# Mutating a nanobody against a bacterial CBS domain protein

Target, a bacterial CBS domain-containing protein: MKISEVLDKIGNIPYLAISSDCALNEATEKIAGIRQPRSIYVMDKQGRLQGTLSLGVLIREVIAARHKPQFGVRSLLTRITSEHVADIMDKHVIYAQRDDDLDKVLKRMIFHNIKEIPVVDEDQRIIGNVGILDLWRLVE

Starting nanobody (VHH): QVQLVESGGGLVQAGGSLRLSCAASGFTFSEAIMYWYRQAPGKEREWVAAINPGINLTEYADSVKGRFTISRDNAKNTVYLQMNSLKPEDTAVYYCYVYADRSYWGQGTQVTVSA

The predicted pose of the binder on its target:
Amino acid sequence: MKISEVLDKIGNIPYLAISSDCALNEATEKIAGIRQPRSIYVMDKQGRLQGTLSLGVLIREVIAARHKPQFGVRSLLTRITSEHVADIMDKHVIYAQRDDDLDKVLKRMIFHNIKEIPVVDEDQRIIGNVGILDLWRLVE
Amino acid sequence: QVQLVESGGGLVQAGGSLRLSCAASGFTFSEAIMYWYRQAPGKEREWVAAINPGINLTEYADSVKGRFTISRDNAKNTVYLQMNSLKPEDTAVYYCYVYADRSYWGQGTQVTVSA
């Protein structure tokens, strides 16, 4: 079974898309209203997948910055407003493509210990997001 | 604080072999997935191999499968890339990569494969 067929059967799992040039303080505003954990995918201005970010890493980096006033206010504000999502993201991008076999994608997800994987087109644009349990249910 | 130092690059003839090393420090090496990347002149950096410490599995790019072997020594905090049957197309700067609290790259080691 191809990943394109998986998307047709189960649809798309919601995910968070954040720009690589988004400042860390702006990124925390984007997640403030989220009720459920979601994969965070980092994209360039053309919408191409550049990296991934865990919610825990983002929160830790921002919280750590807020709890270290000993560095001075200017230094702290510079870090939060001048550091970007691209500076803390994982640049080893794990993705699937339309023509990938379900079994191959499942093995890759297990290898990297990830529960969701973005599906991209030939231009590295996200066209979907699939979960490991949904793939497992469709194993032939 | 995190440091990755590659070594073992050099000039080798096509069909030859070379072993790269990456000495790592500043993070819990035994729990990290370690990666090799390479960058040929004028091209984007590309992934080569990965090694998962928890289940001791390896993953390779299609272009190097069967020729390259990634391994690790947790006692020495070192990851290796054994490169056999080298081709001129393997000529690149080879980088060690890890994601700990953020992305870290080594300085790179040059591999040149002559025809």

The site comprised a target loop (M89 to H92), F111, H112 and N113, and nearby helical residues including V57, R60, E61, D87 and I88. Residues are numbered sequentially along each chain, not by an antibody scheme. All structures and effects on binding were computed from predicted interfaces, not measured. Each mutant was made from, and compared with, the best design so far, called the template.

## 1. A100→V and R102→G

With A100→V and R102→G in CDR3, the nanobody was expected to be a much weaker binder. R102 had formed salt bridges with target E61 and E83 and rested against I88, while A100 had no stable contact. Glycine removes that charge and loosens the backbone, but the mutant could not be placed reliably, and neither mutation could be singled out.

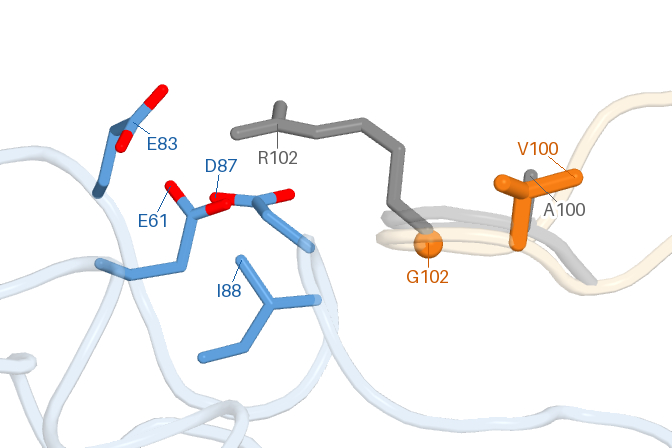
R102→G and A100→V overlaid on the template's pose near target E61, E83, D87 and I88, with old side chains gray, new ones orange and target residues blue. Throughout, dashed lines are the polar contacts of just the one model drawn; the discussion ignores those that don't recur across predictions.

## 2. P53→L and I55→L

The CDR2 mutations P53→L and I55→L gave a predicted stronger binder, which became the template. Position 53 had no lasting contact before or after. I55 had grazed target I110 and F111, and L55 grazed I110 and N113. Binder I33 newly settled against target F111 and H112, so the benefit may have come indirectly, from a better fit of the neighboring loops.

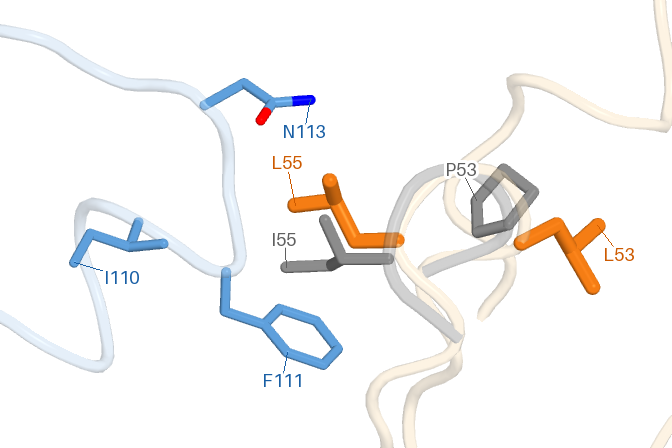
I55→L and P53→L with target I110, F111 and N113.

## 3. I33→L and Y97→R

Combining I33→L in CDR1 with Y97→R in CDR3 was expected to weaken binding greatly. I33 had lain against target F111 and H112. Y97 had hydrogen-bonded to target D90 and the K91 backbone while leaning on K91 and H92. No dependable binding mode emerged. Arginine may be a poor substitute for a ring beside the positive K91, though leucine's different branching could also have mattered.

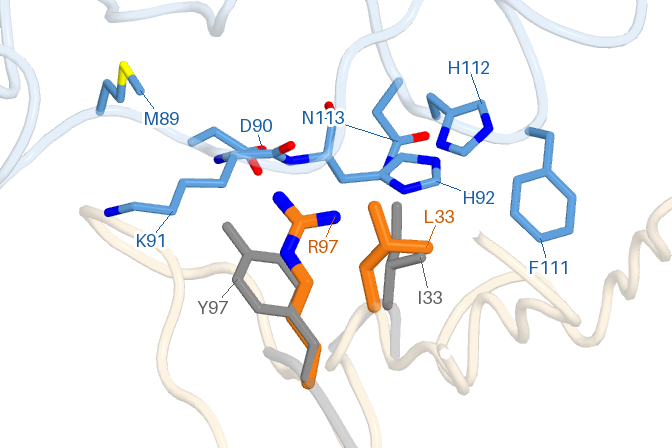
Y97→R and I33→L overlaid on the template's pose near target D90, K91, H92, F111 and H112.

## 4. E59→Q, Y99→H and S103→Y

A much weaker binder was predicted for E59→Q in CDR2 with Y99→H and S103→Y in CDR3. E59 had touched target F111 and hydrogen-bonded to H112. Y99 had covered target I88 to D90 and bonded to the I88 backbone, and S103 had bonded to the M89 backbone beside K91. The mutant's position was uncertain, and with both parts of the site affected, the cause remained open.

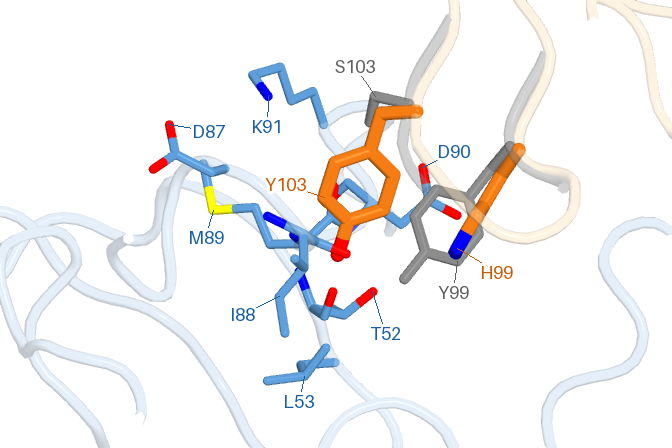
S103→Y and Y99→H overlaid on the template's pose near target I88, M89, D90 and K91.

## 5. Y35→D and L57→S

Y35→D in CDR1 and L57→S in CDR2 lowered the expected binding strength sharply. Y35 had contacted target H92 and H112, with a hydrogen bond to the latter, and L57 had rested on F111. The mutant had no well-defined placement. Small polar side chains probably could not cover these target rings as the larger residues had.

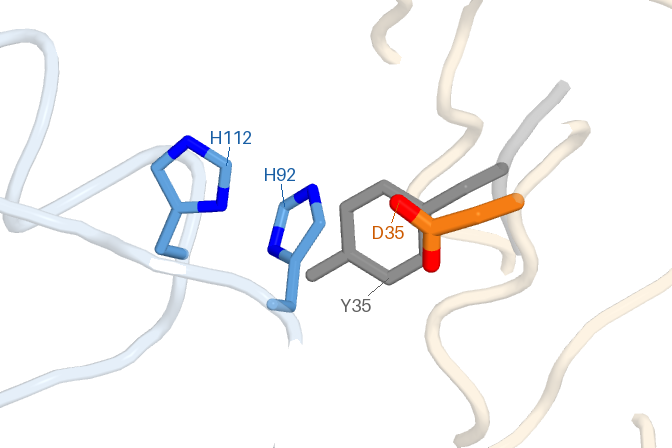
Y35→D with target H92 and H112.

## 6. G54→K, L57→E and R102→G

With G54→K and L57→E in CDR2 and R102→G in CDR3, predicted binding was about unchanged, and the template was retained. Position 54 stayed off the interface, and E57 still lay against target F111, presumably through its methylene groups.

G102 gave up the arginine's salt bridges and I88 contact, but also its proximity to the like-charged target R79. Binder D101 no longer sat near target E61 either, so lost attractions and relieved repulsions may have balanced. R102 was dispensable here, which suggested that its loss alone did not explain mutant 1.

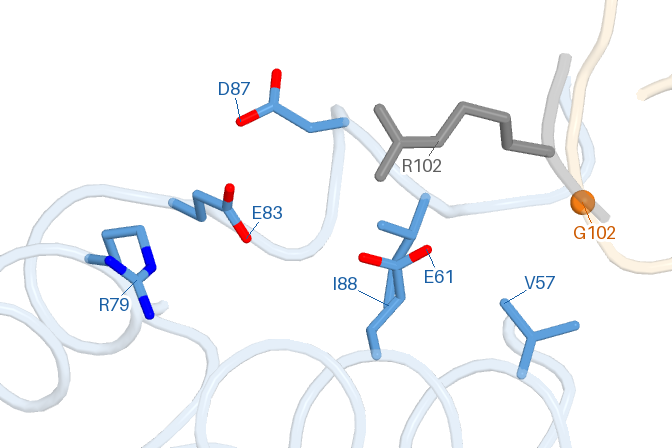
R102→G with target E61, R79, E83 and I88.

## 7. E59→Y and Y99→T

The mutant carrying E59→Y in CDR2 and Y99→T in CDR3 was expected to be a far weaker binder. It could not be positioned with confidence. Threonine is probably too short to span target I88 to D90 as Y99 had, and tyrosine at 59 replaced the carboxylate bonded to target H112 with a bulky ring. Either could have been responsible.

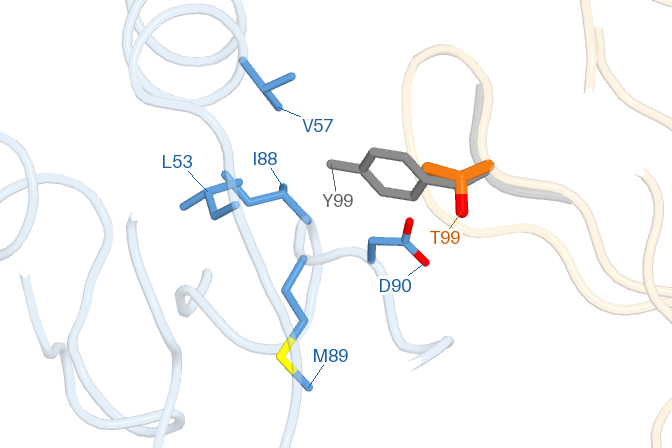
Y99→T overlaid on the template's pose near target I88, M89 and D90.

## 8. Y35→T and Y97→Q

Y35→T in CDR1 with Y97→Q in CDR3 also produced a large predicted loss, and no reliable complex. Both tyrosines had flanked target H92, with Y35 bonded to H112 and Y97 to D90 and the K91 backbone. Threonine and glutamine can form hydrogen bonds but lack a broad, flat face, suggesting that polarity alone was insufficient.

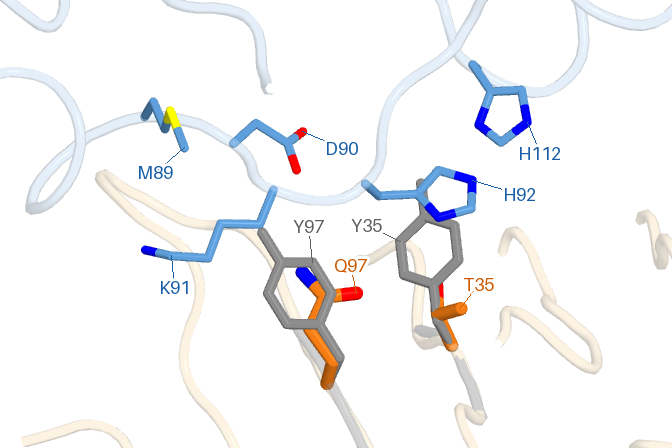
Y97→Q and Y35→T overlaid on the template's pose near target D90, K91, H92 and H112.

## 9. D101→W and S103→H

D101→W and S103→H in CDR3 were expected to make a stronger binder and were carried forward. D101 had sat close to target E61, another negative charge, whereas W101 lay against V57 and R60. H103 kept the serine's hydrogen bond to the M89 backbone and its K91 contact, and also reached D87 and I88. Removing a repulsion and covering more surface plausibly both helped, though the mutations were not separated.

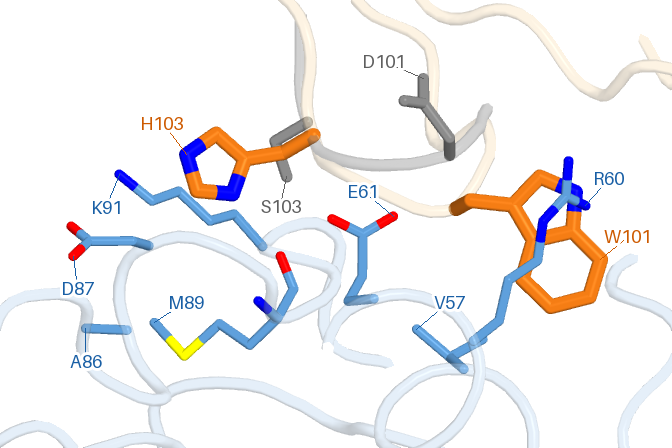
S103→H and D101→W with target V57, R60, E61, D87, M89 and K91.

## 10. L57→G and Y99→H

The prediction for L57→G in CDR2 with Y99→H in CDR3 was a weaker binder. G57 only skimmed target F111, and binder I33 lost its contact with that ring. H99 still touched target V57, M89 and D90, kept the bond to the I88 backbone and added one to the D90 backbone, but no longer nestled against I88. The added hydrogen bond apparently did not repay the reduced nonpolar contact.

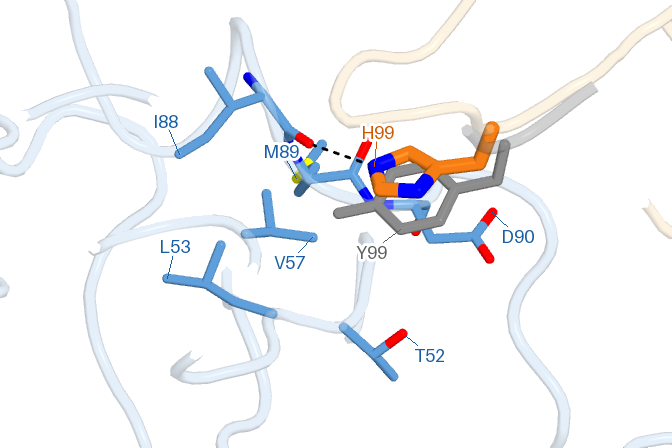
Y99→H with target V57, I88, M89 and D90.

## 11. I33→Q, L57→G and Y97→H

I33→Q in CDR1, L57→G in CDR2 and Y97→H in CDR3 together gave a much weaker predicted binder, whose placement was unresolved. I33 and L57 had both covered target F111, and replacing them probably left it exposed. Histidine, although aromatic, may also have been too short to reproduce Y97's bonds to target D90 and K91.

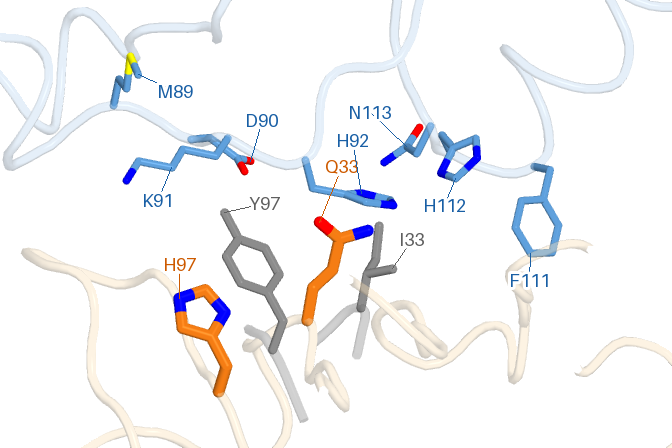
Y97→H and I33→Q with target D90, K91, F111 and H112.

## 12. L55→F, Y99→D and R102→D

Expected binding fell steeply with L55→F in CDR2 and Y99→D and R102→D in CDR3. L55 had only brushed target I110. No credible arrangement was found, but in the template's geometry D99 would sit by target D90, and D102 by E61 and E83, the arginine's former partners. Charge repulsion and loss of the Y99 ring were likely contributors.

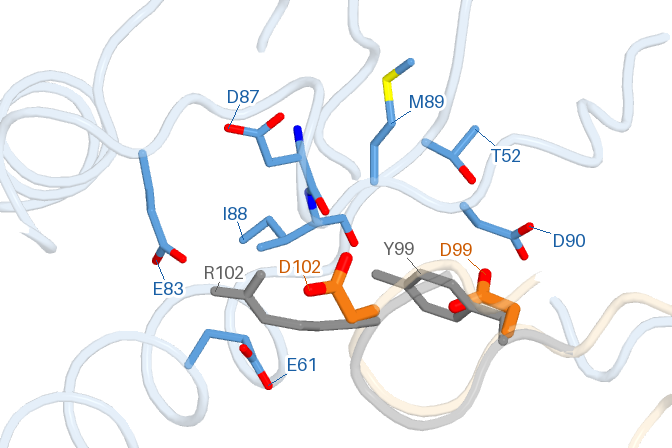
R102→D and Y99→D overlaid on the template's pose near target E61, E83, I88 and D90.

## 13. M34→I, G54→R and A100→I

M34→I in CDR1, G54→R in CDR2 and A100→I in CDR3 yielded an expected stronger binder, adopted as the template. None of these positions held a stable target contact before or after, and binder R102 lost its salt bridges to target E61 and E83. The contacts did not explain the gain, which may have reflected loop shape or internal packing.

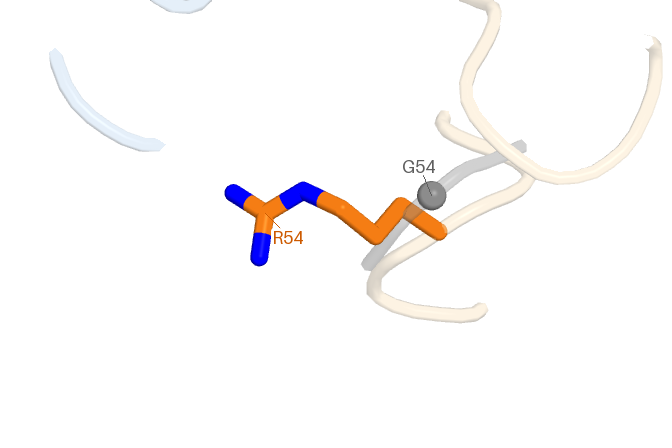
G54→R, with no target residue close enough to be drawn.

## 14. I34→M and H103→N

Reverting I34→M in CDR1 while introducing H103→N in CDR3 was expected to give a weaker binder. Position 34 remained out of contact. H103 had bonded to the backbones of target D87 and M89, while N103 bonded to those of M89 and K91, still touching K91 but leaving D87.

Binder Y97 lost its hold on K91. R102 traded its bond to the D87 backbone for a salt bridge with E61, and came near R79. The smaller asparagine may have let CDR3 shift, although the reversion could have contributed.

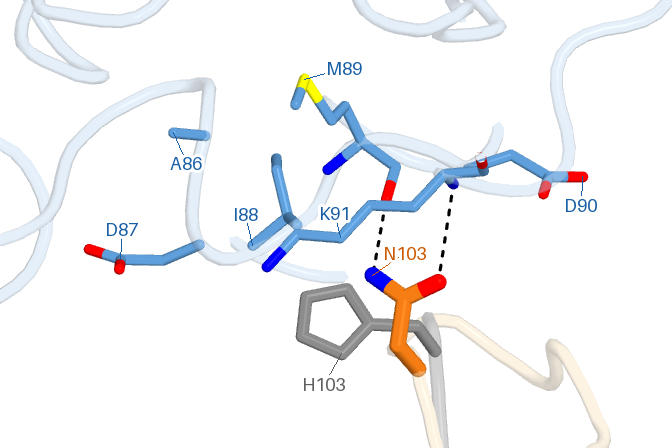
H103→N with target D87, M89 and K91.

## 15. E59→V and Y97→K

E59→V in CDR2 with Y97→K in CDR3 was predicted to be a far weaker binder and lacked a trustworthy orientation. Valine cannot make E59's hydrogen bond to target H112. Lysine might pair with target D90, but it would replace Y97's ring with a flexible, positive chain beside K91.

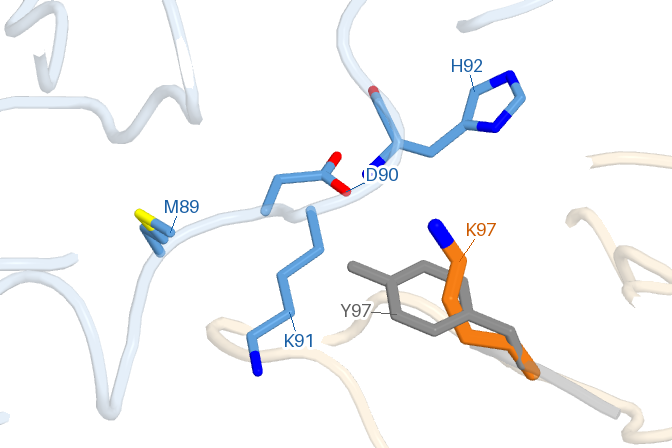
Y97→K overlaid on the template's pose near target D90, K91 and H92.

## The best design and what the target favors

Mutant 13 was the best overall, carrying M34→I, P53→L, G54→R, I55→L, A100→I, D101→W and S103→H. It was expected to be a much stronger binder than the starting nanobody, with a confidently predicted interface.

Final sequence: QVQLVESGGGLVQAGGSLRLSCAASGFTFSEAIIYWYRQAPGKEREWVAAINLRLNLTEYADSVKGRFTISRDNAKNTVYLQMNSLKPEDTAVYYCYVYIWRHYWGQGTQVTVSA

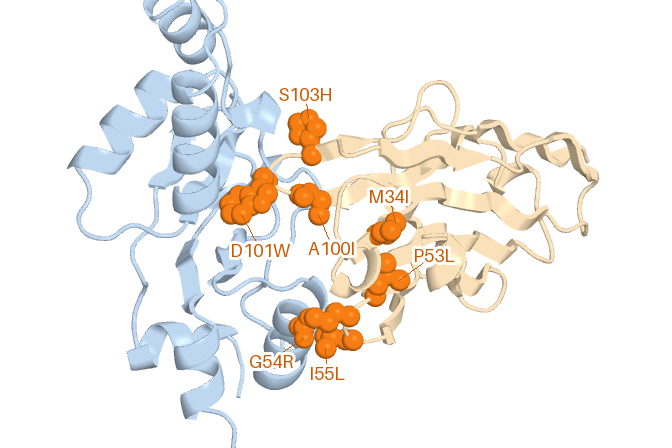
The final complex, with the target pale blue, the binder pale orange and side chains that differ from the start as orange spheres.

The predictions favored aromatic residues with hydrogen-bonding groups along the target's I88 to H92 stretch and H112, namely binder Y35, Y97 and Y99. Framework Y37 and W47 also met H92 but were never varied. Target F111 was covered by binder I33, A50, N52 and L57, with E59 alongside bonding to H112. Position 57 appeared to need some side-chain length, since glutamate was tolerated while mutants with serine or glycine fared worse.

In CDR3, the predictions favored a large ring at 101 against target V57 and R60, together with histidine at 103 bonding to the D87 and M89 backbones. The R102 salt bridges appeared optional.

Every mutant that replaced I33, Y35, E59, Y97 or Y99 was expected to bind more weakly, although none changed these residues singly. The predictions thus argued for keeping them, and against exposing F111 or placing acidic side chains near target E61, E83 and D90.